The target is a YgjP-like metallopeptidase domain-containing protein: MERWQDKAEFKERIFYFSRELGIDIKLLSLRPMKNKWASCSTNGNLNFNTELLELDKEIGDYVIVHELLHFRVPNHGKLWKSLMMTYLGDYEKTERKLKTLQGKFDFRQCNKP

The starting binder is a nanobody: QWQLVESGGGLVQAGGSLRLSCTASGFTVSTIPTGWYRQTAGNEREWVAFIRRSGITNYADSVKGRFTISRDNAKNTVYLQMNSLKPEDTAVYYCATVILGVGGHGSAELYWGQGTPVTVSS

Folding the sequences together gives this model.
Amino acid sequence: MERWQDKAEFKERIFYFSRELGIDIKLLSLRPMKNKWASCSTNGNLNFNTELLELDKEIGDYVIVHELLHFRVPNHGKLWKSLMMTYLGDYEKTERKLKTLQGKFDFRQCNKP
Amino acid sequence: QWQLVESGGGLVQAGGSLRLSCTASGFTVSTIPTGWYRQTAGNEREWVAFIRRSGITNYADSVKGRFTISRDNAKNTVYLQMNSLKPEDTAVYYCATVILGVGGHGSAELYWGQGTPVTVSS
Repeated sequence: MERWQDKAEFKERIFYFSRELGIDIKLLSLRPMKNKWASCSTNGNLNFNTELLELDKEIGDYVIVHELLHFRVPNHGKLWKSLMMTYLGDYEKTERKLKTLQGKFDFRQCNKP
Repeated sequence: QWQLVESGGGLVQAGGSLRLSCTASGFTVSTIPTGWYRQTAGNEREWVAFIRRSGITNYADSVKGRFTISRDNAKNTVYLQMNSLKPEDTAVYYCATVILGVGGHGSAELYWGQGTPVTVSS
């Protein structure tokens, strides 16, 4: 698994998935974040934690697709799982890796009740 | 006008092989993700394998190494080659495509064929 070269490469990957999923991003920010990997708004604004650049690319891909899908799928039901499998494959392995990172909390969801 | 037509299902002994076909009309399979679900009696449909517009493929763990999805763009057809079949592969197999909404707010949805039954006897 390879590491990200820089912010530009990470942004290119975000826009790659944005085009694949047909999801328009209004504002994109990469910045340090406390206790979050990413966040999204209903306006199409996306924020990603720059700490993701220090992790394997598969974790970055997971977080990118997870955040983008919030614009299309309101819950983590079967359609959500279908799309995650379609675009990422075995994403549950990556979820487990993310949960084991010491000093990090679970991935926050945009559409929590 | 859009249609997905599955074929190739049937009865096969465990250890055998079948190839399922899904031919689309009204749209082009190479432009959107297309693949297969299956359903056993009394259960919800289970995702099996999909091929993306790019040609990248992904599989459920339960079929990985035994099933291969492929696409023939000239025939507008997606195939599922099923090898080393087991009785637990018995199901109705549905061709499906994922339609993602236009812009930032449309909901995603699945469009389905009518299904082709597969029975794997021991």

The site is mostly helical. The binder's CDR2 lies near target Tyr16, Glu20 and Tyr87, its framework rests along the helix carrying target Lys78, Ser82 and Thr86, and its CDR3 backbone hydrogen-bonds to target Arg72. All structures and binding outcomes here are predicted by a model, not measured in an assay. Numbering is sequential along each chain and follows no antibody scheme. Mutations are always in the binder, and each variant is compared with the working design, the best so far.

## Pro33 to Ala

Should the binder carry Pro33 to Ala, its predicted affinity rises. The CDR1 proline rests against target Tyr87, whereas alanine only grazes target Thr86 and Tyr87. Lighter contact does not explain the gain, though removing the ring may let the loop settle more comfortably. Ala33 joins the working design.

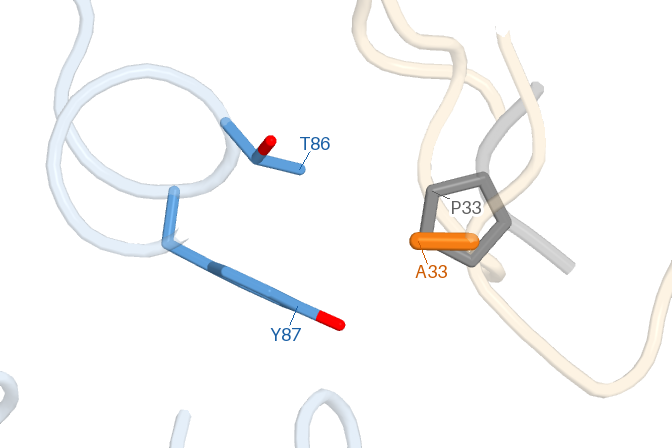
Pro33 to Ala beside target Thr86 and Tyr87, with the old side chain gray, the new one orange and target residues blue. The close-ups each come from a single predicted structure, whose polar contacts are dashed; the text counts only contacts that most of the models share.

## Arg53 to Tyr

If Arg53 to Tyr is engineered into CDR2, the modelled affinity hardly changes. Arginine hydrogen-bonds to the backbone of target Arg19, while tyrosine finds no lasting partner. That bond seems dispensable, or is offset by gains elsewhere, such as binder Leu110 and Trp112 meeting target Lys78. Arg53 stays.

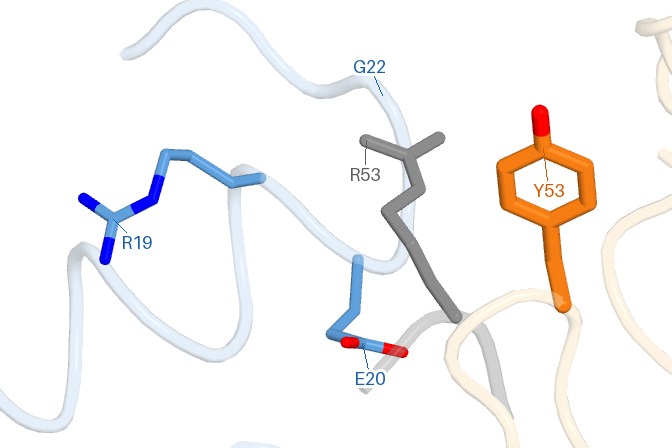
Arg53 to Tyr, with target Arg19, Glu20 and Gly22.

## Positions 52, 54 and 109

Together, Arg52 to Leu, Ser54 to Gly and Glu109 to Pro greatly weaken predicted affinity. In the working design, Arg52 forms a salt bridge with target Glu20 and hydrogen-bonds to target Tyr16 and the Tyr87 backbone. Binder Ser54 also bonds to that glutamate, while Glu109 only brushes target Leu79. The variant cannot be placed reliably, so its contacts are unknown and no single mutation can be blamed. It is set aside.

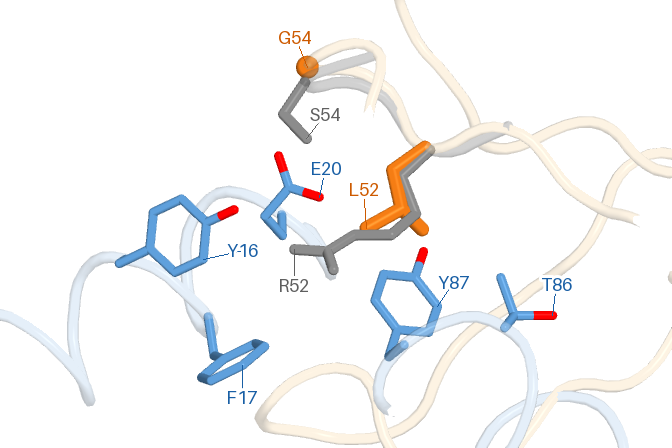
Arg52 to Leu and Ser54 to Gly, overlaid on the earlier design's pose, with target Tyr16, Glu20 and Tyr87.

## Arg53 to Ser

Per the model, Arg53 to Ser probably leaves recognition of the target intact. Serine gives up the bond to the target's Arg19 backbone and just reaches target Glu20. A small side chain thus does about as well as a large one, suggesting that this design asks little of position 53. The working design is unchanged.

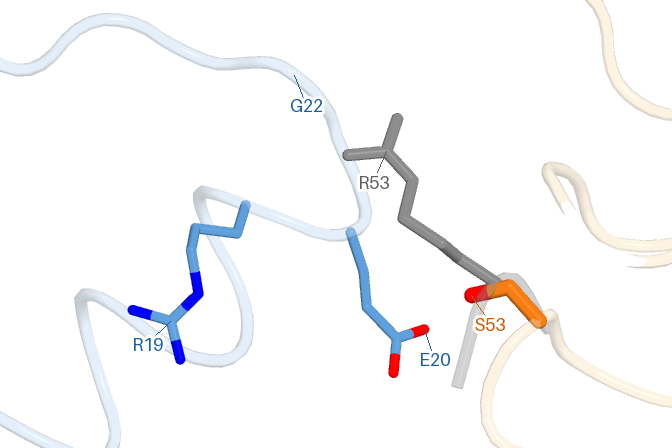
Arg53 to Ser near target Arg19, Glu20 and Gly22.

## Asn58 to Ser

Should the binder carry Asn58 to Ser, its affinity is expected to hold steady. Both residues hydrogen-bond to the backbone of target Thr86, and packing shifts from target Gly89 to Thr86 itself. Either small polar side chain can apparently do the job, and Asn58 remains.

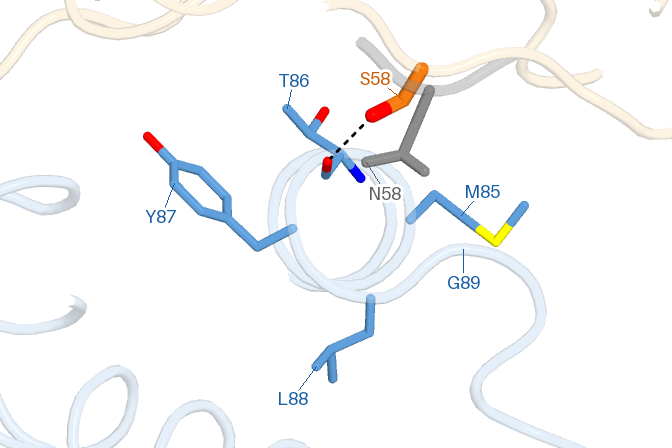
Asn58 to Ser beside the target stretch from Met85 to Gly89.

## Positions 52, 53 and 106

If Arg52 to Lys, Arg53 to Leu and Gly106 to Ala are introduced, the target is predicted to find the binder a far looser partner. Lysine keeps the salt bridge to target Glu20 but loses the bonds to target Tyr16 and Tyr87. Leu53 makes no stable contact, and Ala106 gains a backbone bond to target Arg72. Binder Ser54 also lets go of target Glu20, so a wider loosening of CDR2 may be responsible. None of the mutations is kept.

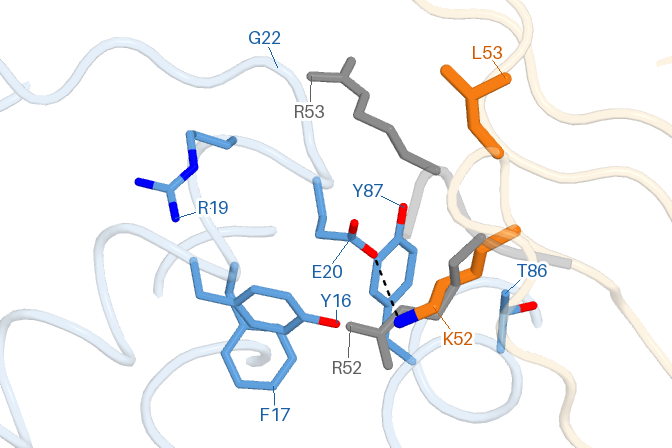
Arg52 to Lys and Arg53 to Leu, with target Tyr16, Arg19, Glu20 and Tyr87.

## Positions 52, 54 and 108

Combining Arg52 to Tyr, Ser54 to Asp and Ala108 to Leu sharply weakens computed affinity. Tyrosine loses the salt bridge to target Glu20, and aspartate puts a negative charge beside that same carboxylate. Leu108 lies against target Leu21, Arg72 and Leu83, but lacks alanine's backbone bond to the arginine. The whole pose shifts, and binder Tyr37 moves from target Ser82 to Thr86. Repulsion and added bulk are both plausible causes, and the variant is dropped.

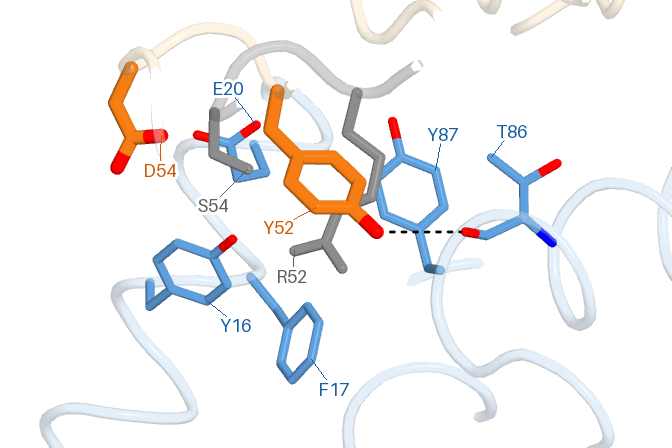
Arg52 to Tyr and Ser54 to Asp, with target Tyr16, Glu20, Thr86 and Tyr87.

## Positions 53, 100 and 106

Per the model, Arg53 to Asn, Leu100 to Tyr and Gly106 to Ser probably leave recognition much as it is. Asn53 loses the bond to target Arg19, Tyr100 covers target Leu21 and Arg72 as leucine does, and Ser106 adds a backbone bond to target Arg72. An aromatic ring seems an adequate substitute for leucine on this surface, but the working design stands.

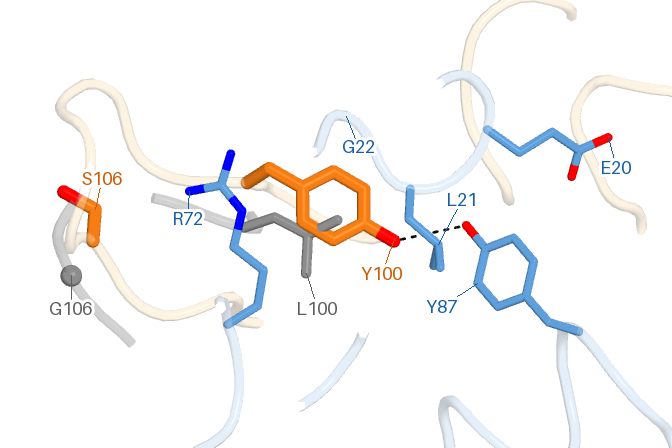
Leu100 to Tyr and Gly106 to Ser, with target Leu21, Arg72 and Tyr87.

## Positions 105, 106 and 107

Should the binder carry His105 to Asp, Gly106 to Glu and Ser107 to Glu, its predicted affinity falls. The original residues all skim target Arg72, yet none of the acids forms a salt bridge with it. Asp105 has no consistent contact, Glu106 stays marginal, and Glu107 leans on target Pro74. Clustered negative charges may disturb the loop without earning anything back. They are not retained.

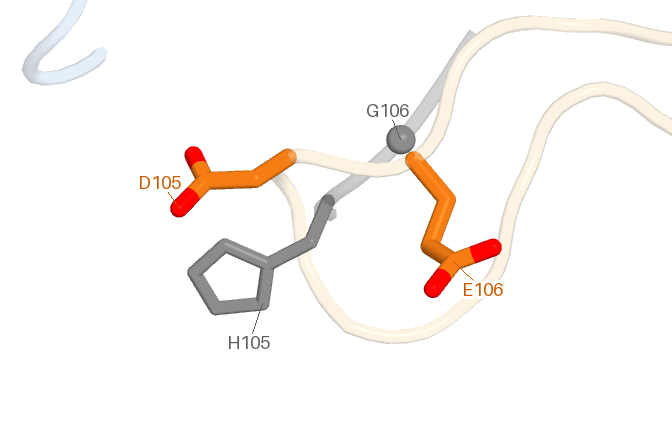
His105 to Asp and Gly106 to Glu, with no target residue near enough to draw.

## Positions 53, 56 and 105

If Arg53 to Trp, Ile56 to Tyr and His105 to Thr are built in, the model sees an essentially unchanged partner. The new side chains make only glancing contacts, Trp53 with target Glu20, Tyr56 with target Tyr16, and Thr105 with target Arg72 and Pro113. Binder Arg52 loses its salt bridge and its bond to the target's Tyr87 backbone, which suggests that neither is essential. The working design stays as it is.

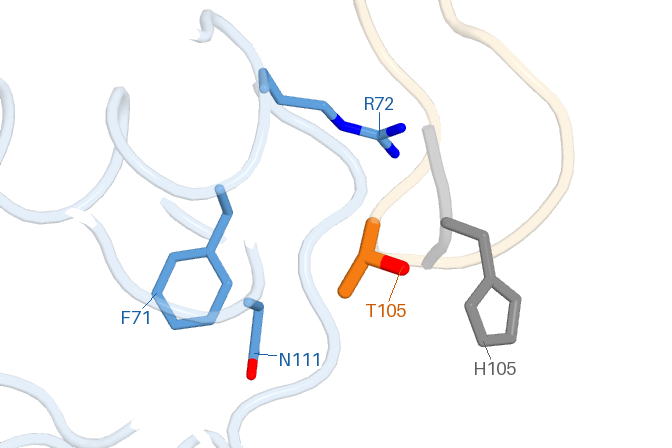
His105 to Thr, with target Phe71, Arg72 and Asn111.

## Arg52 to Leu

On its own, Arg52 to Leu improves predicted affinity. Leucine gives up arginine's salt bridge and hydrogen bonds and nestles against target Glu20, Thr86 and Tyr87, while binder Arg53 gains a backbone bond to that glutamate. A compact nonpolar group may fill this space without the cost of stripping water from a charge. The earlier loss with Leu52 therefore probably involves Gly54, Pro109 or both. Leu52 is carried forward.

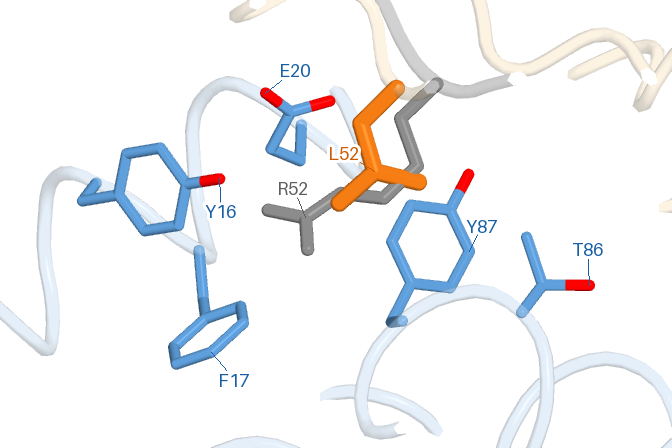
Arg52 to Leu among target Tyr16, Phe17, Glu20, Thr86 and Tyr87.

## Positions 33, 105 and 109

Per the model, Ala33 to Leu, His105 to Gln and Glu109 to Ile probably impair recognition severely. Leu33 presses on target Thr86 as well as Tyr87, Gln105 loses histidine's packing against target Phe71, and Ile109 loses a faint contact with target Leu79. Crowding at position 33 would fit alanine's advantage over proline, but this variant cannot separate the causes. It is discarded.

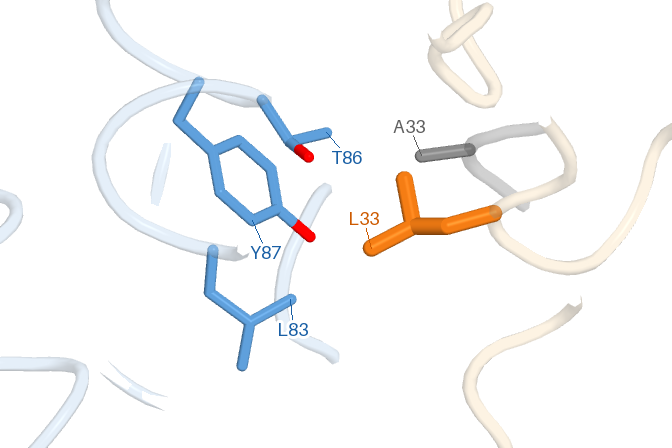
Ala33 to Leu beside target Leu83, Thr86 and Tyr87.

## Arg53 to Asp

Should the binder carry Arg53 to Asp, its computed affinity falls steeply. With Leu52 in place, Arg53 both lies against and hydrogen-bonds to target Arg19 and Glu20. Aspartate loses those contacts and sets its charge next to the glutamate. Since tyrosine and serine are tolerated in the earlier design, repulsion is the likeliest explanation, although the position may also matter more now. Arg53 is retained.

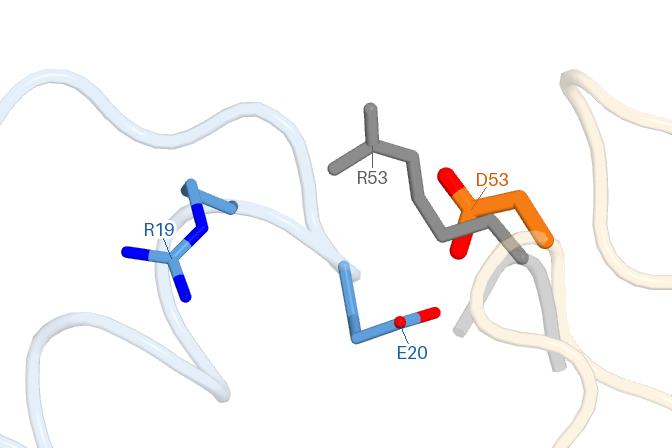
Arg53 to Asp, with target Arg19 and Glu20.

## Gly101 to Pro

If Gly101 to Pro is engineered into CDR3, the binder is expected to hold the target about as tightly as before. The backbone bond to target Arg72 survives, so the loop can apparently accept proline's restricted geometry without profiting from it. Gly101 stays.

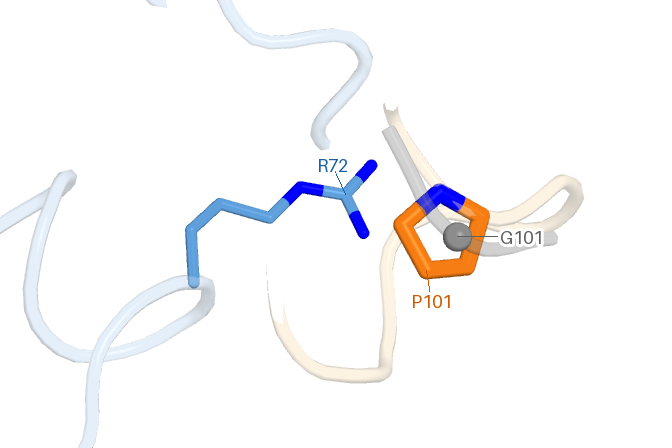
Gly101 to Pro beside target Arg72.

## Positions 52, 53 and 110

Together, Leu52 to Phe, Arg53 to His and Leu110 to Asn greatly weaken modelled affinity. The original CDR2 pair sits against target Arg19, Glu20, Thr86 and Tyr87, and Leu110 covers target Leu79. No trustworthy arrangement of the new complex emerges. A bulky ring at 52 or a polar amide facing the target's leucine could be at fault, but that is conjecture. The variant is not kept.

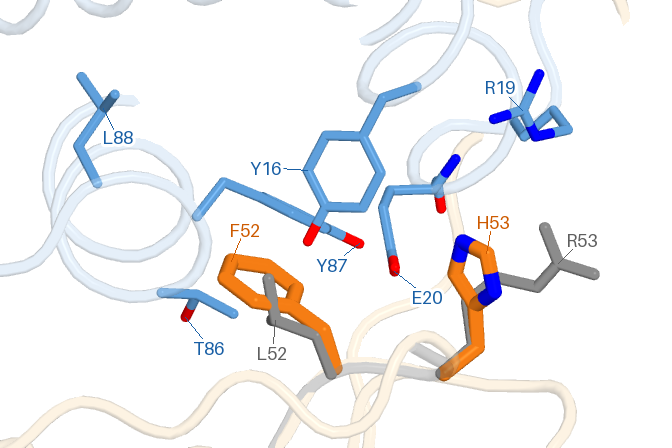
Leu52 to Phe and Arg53 to His, overlaid on the earlier design's pose, with target Arg19, Glu20, Thr86 and Tyr87.

## Positions 32, 56 and 104

Per the model, Ile32 to His, Ile56 to Ser and Gly104 to Leu probably enhance recognition. Position 32 has no persistent contact before or after, and position 56 still only grazes target Tyr16. Where glycine merely skims the surface, Leu104 settles against target Asn43 and Phe71, and neighbouring binder His105 gains packing and a hydrogen bond at target Thr42. This broader CDR3 footprint is a plausible cause, though no variant isolates it. All three mutations are carried forward.

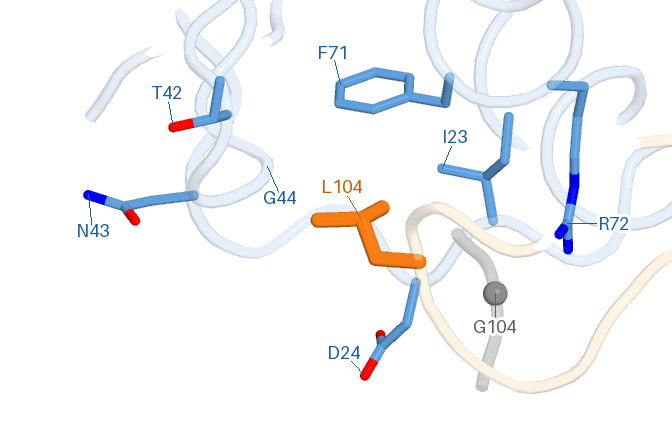
Gly104 to Leu, with target Thr42, Asn43, Phe71 and Arg72.

## What the target asks of a binder

The best design overall carries Ile32 to His, Pro33 to Ala, Arg52 to Leu, Ile56 to Ser and Gly104 to Leu, and is predicted to bind far better than the start, with a confidently modelled interface.

Its sequence is: QWQLVESGGGLVQAGGSLRLSCTASGFTVSTHATGWYRQTAGNEREWVAFILRSGSTNYADSVKGRFTISRDNAKNTVYLQMNSLKPEDTAVYYCATVILGVGLHGSAELYWGQGTPVTVSS

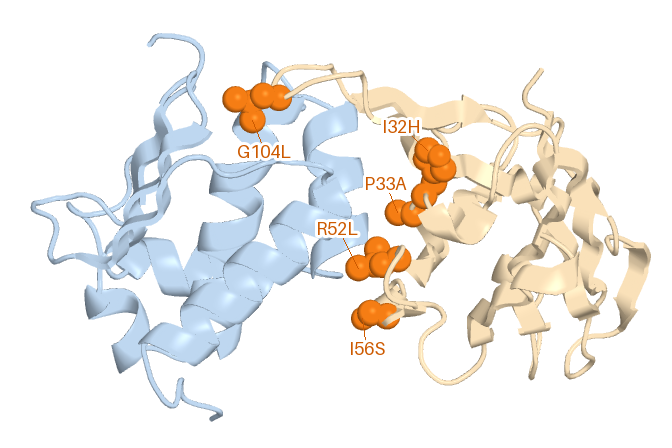
The final complex, with the target pale blue, the binder pale orange and side chains that differ from the start as orange spheres.

The predictions favor a small alanine at binder position 33 and leucine at 52, both against target Tyr87, with hydrogen-bonding side chains nearby: serine at 54 for target Glu20, and asparagine or serine at 58 for the target's Thr86 backbone.

In CDR3, they favor a backbone that can bond to target Arg72, surrounded by nonpolar packing. That means leucine or tyrosine at 100 on target Leu21, and probably leucine at 104 on target Phe71. The best design also keeps Val98 and Leu110 on target Leu83 and Leu79, and framework Tyr37, Glu44 and Trp47 along the same helix, though none of these is tested alone.

The clearest thing to avoid is an acid near target Glu20, at binder position 53 and perhaps 54. With less certainty, because the mutations come in groups, the predictions also disfavor an acidic run at 105 to 107, aromatic rings at 52 and extra bulk at 33 or 108.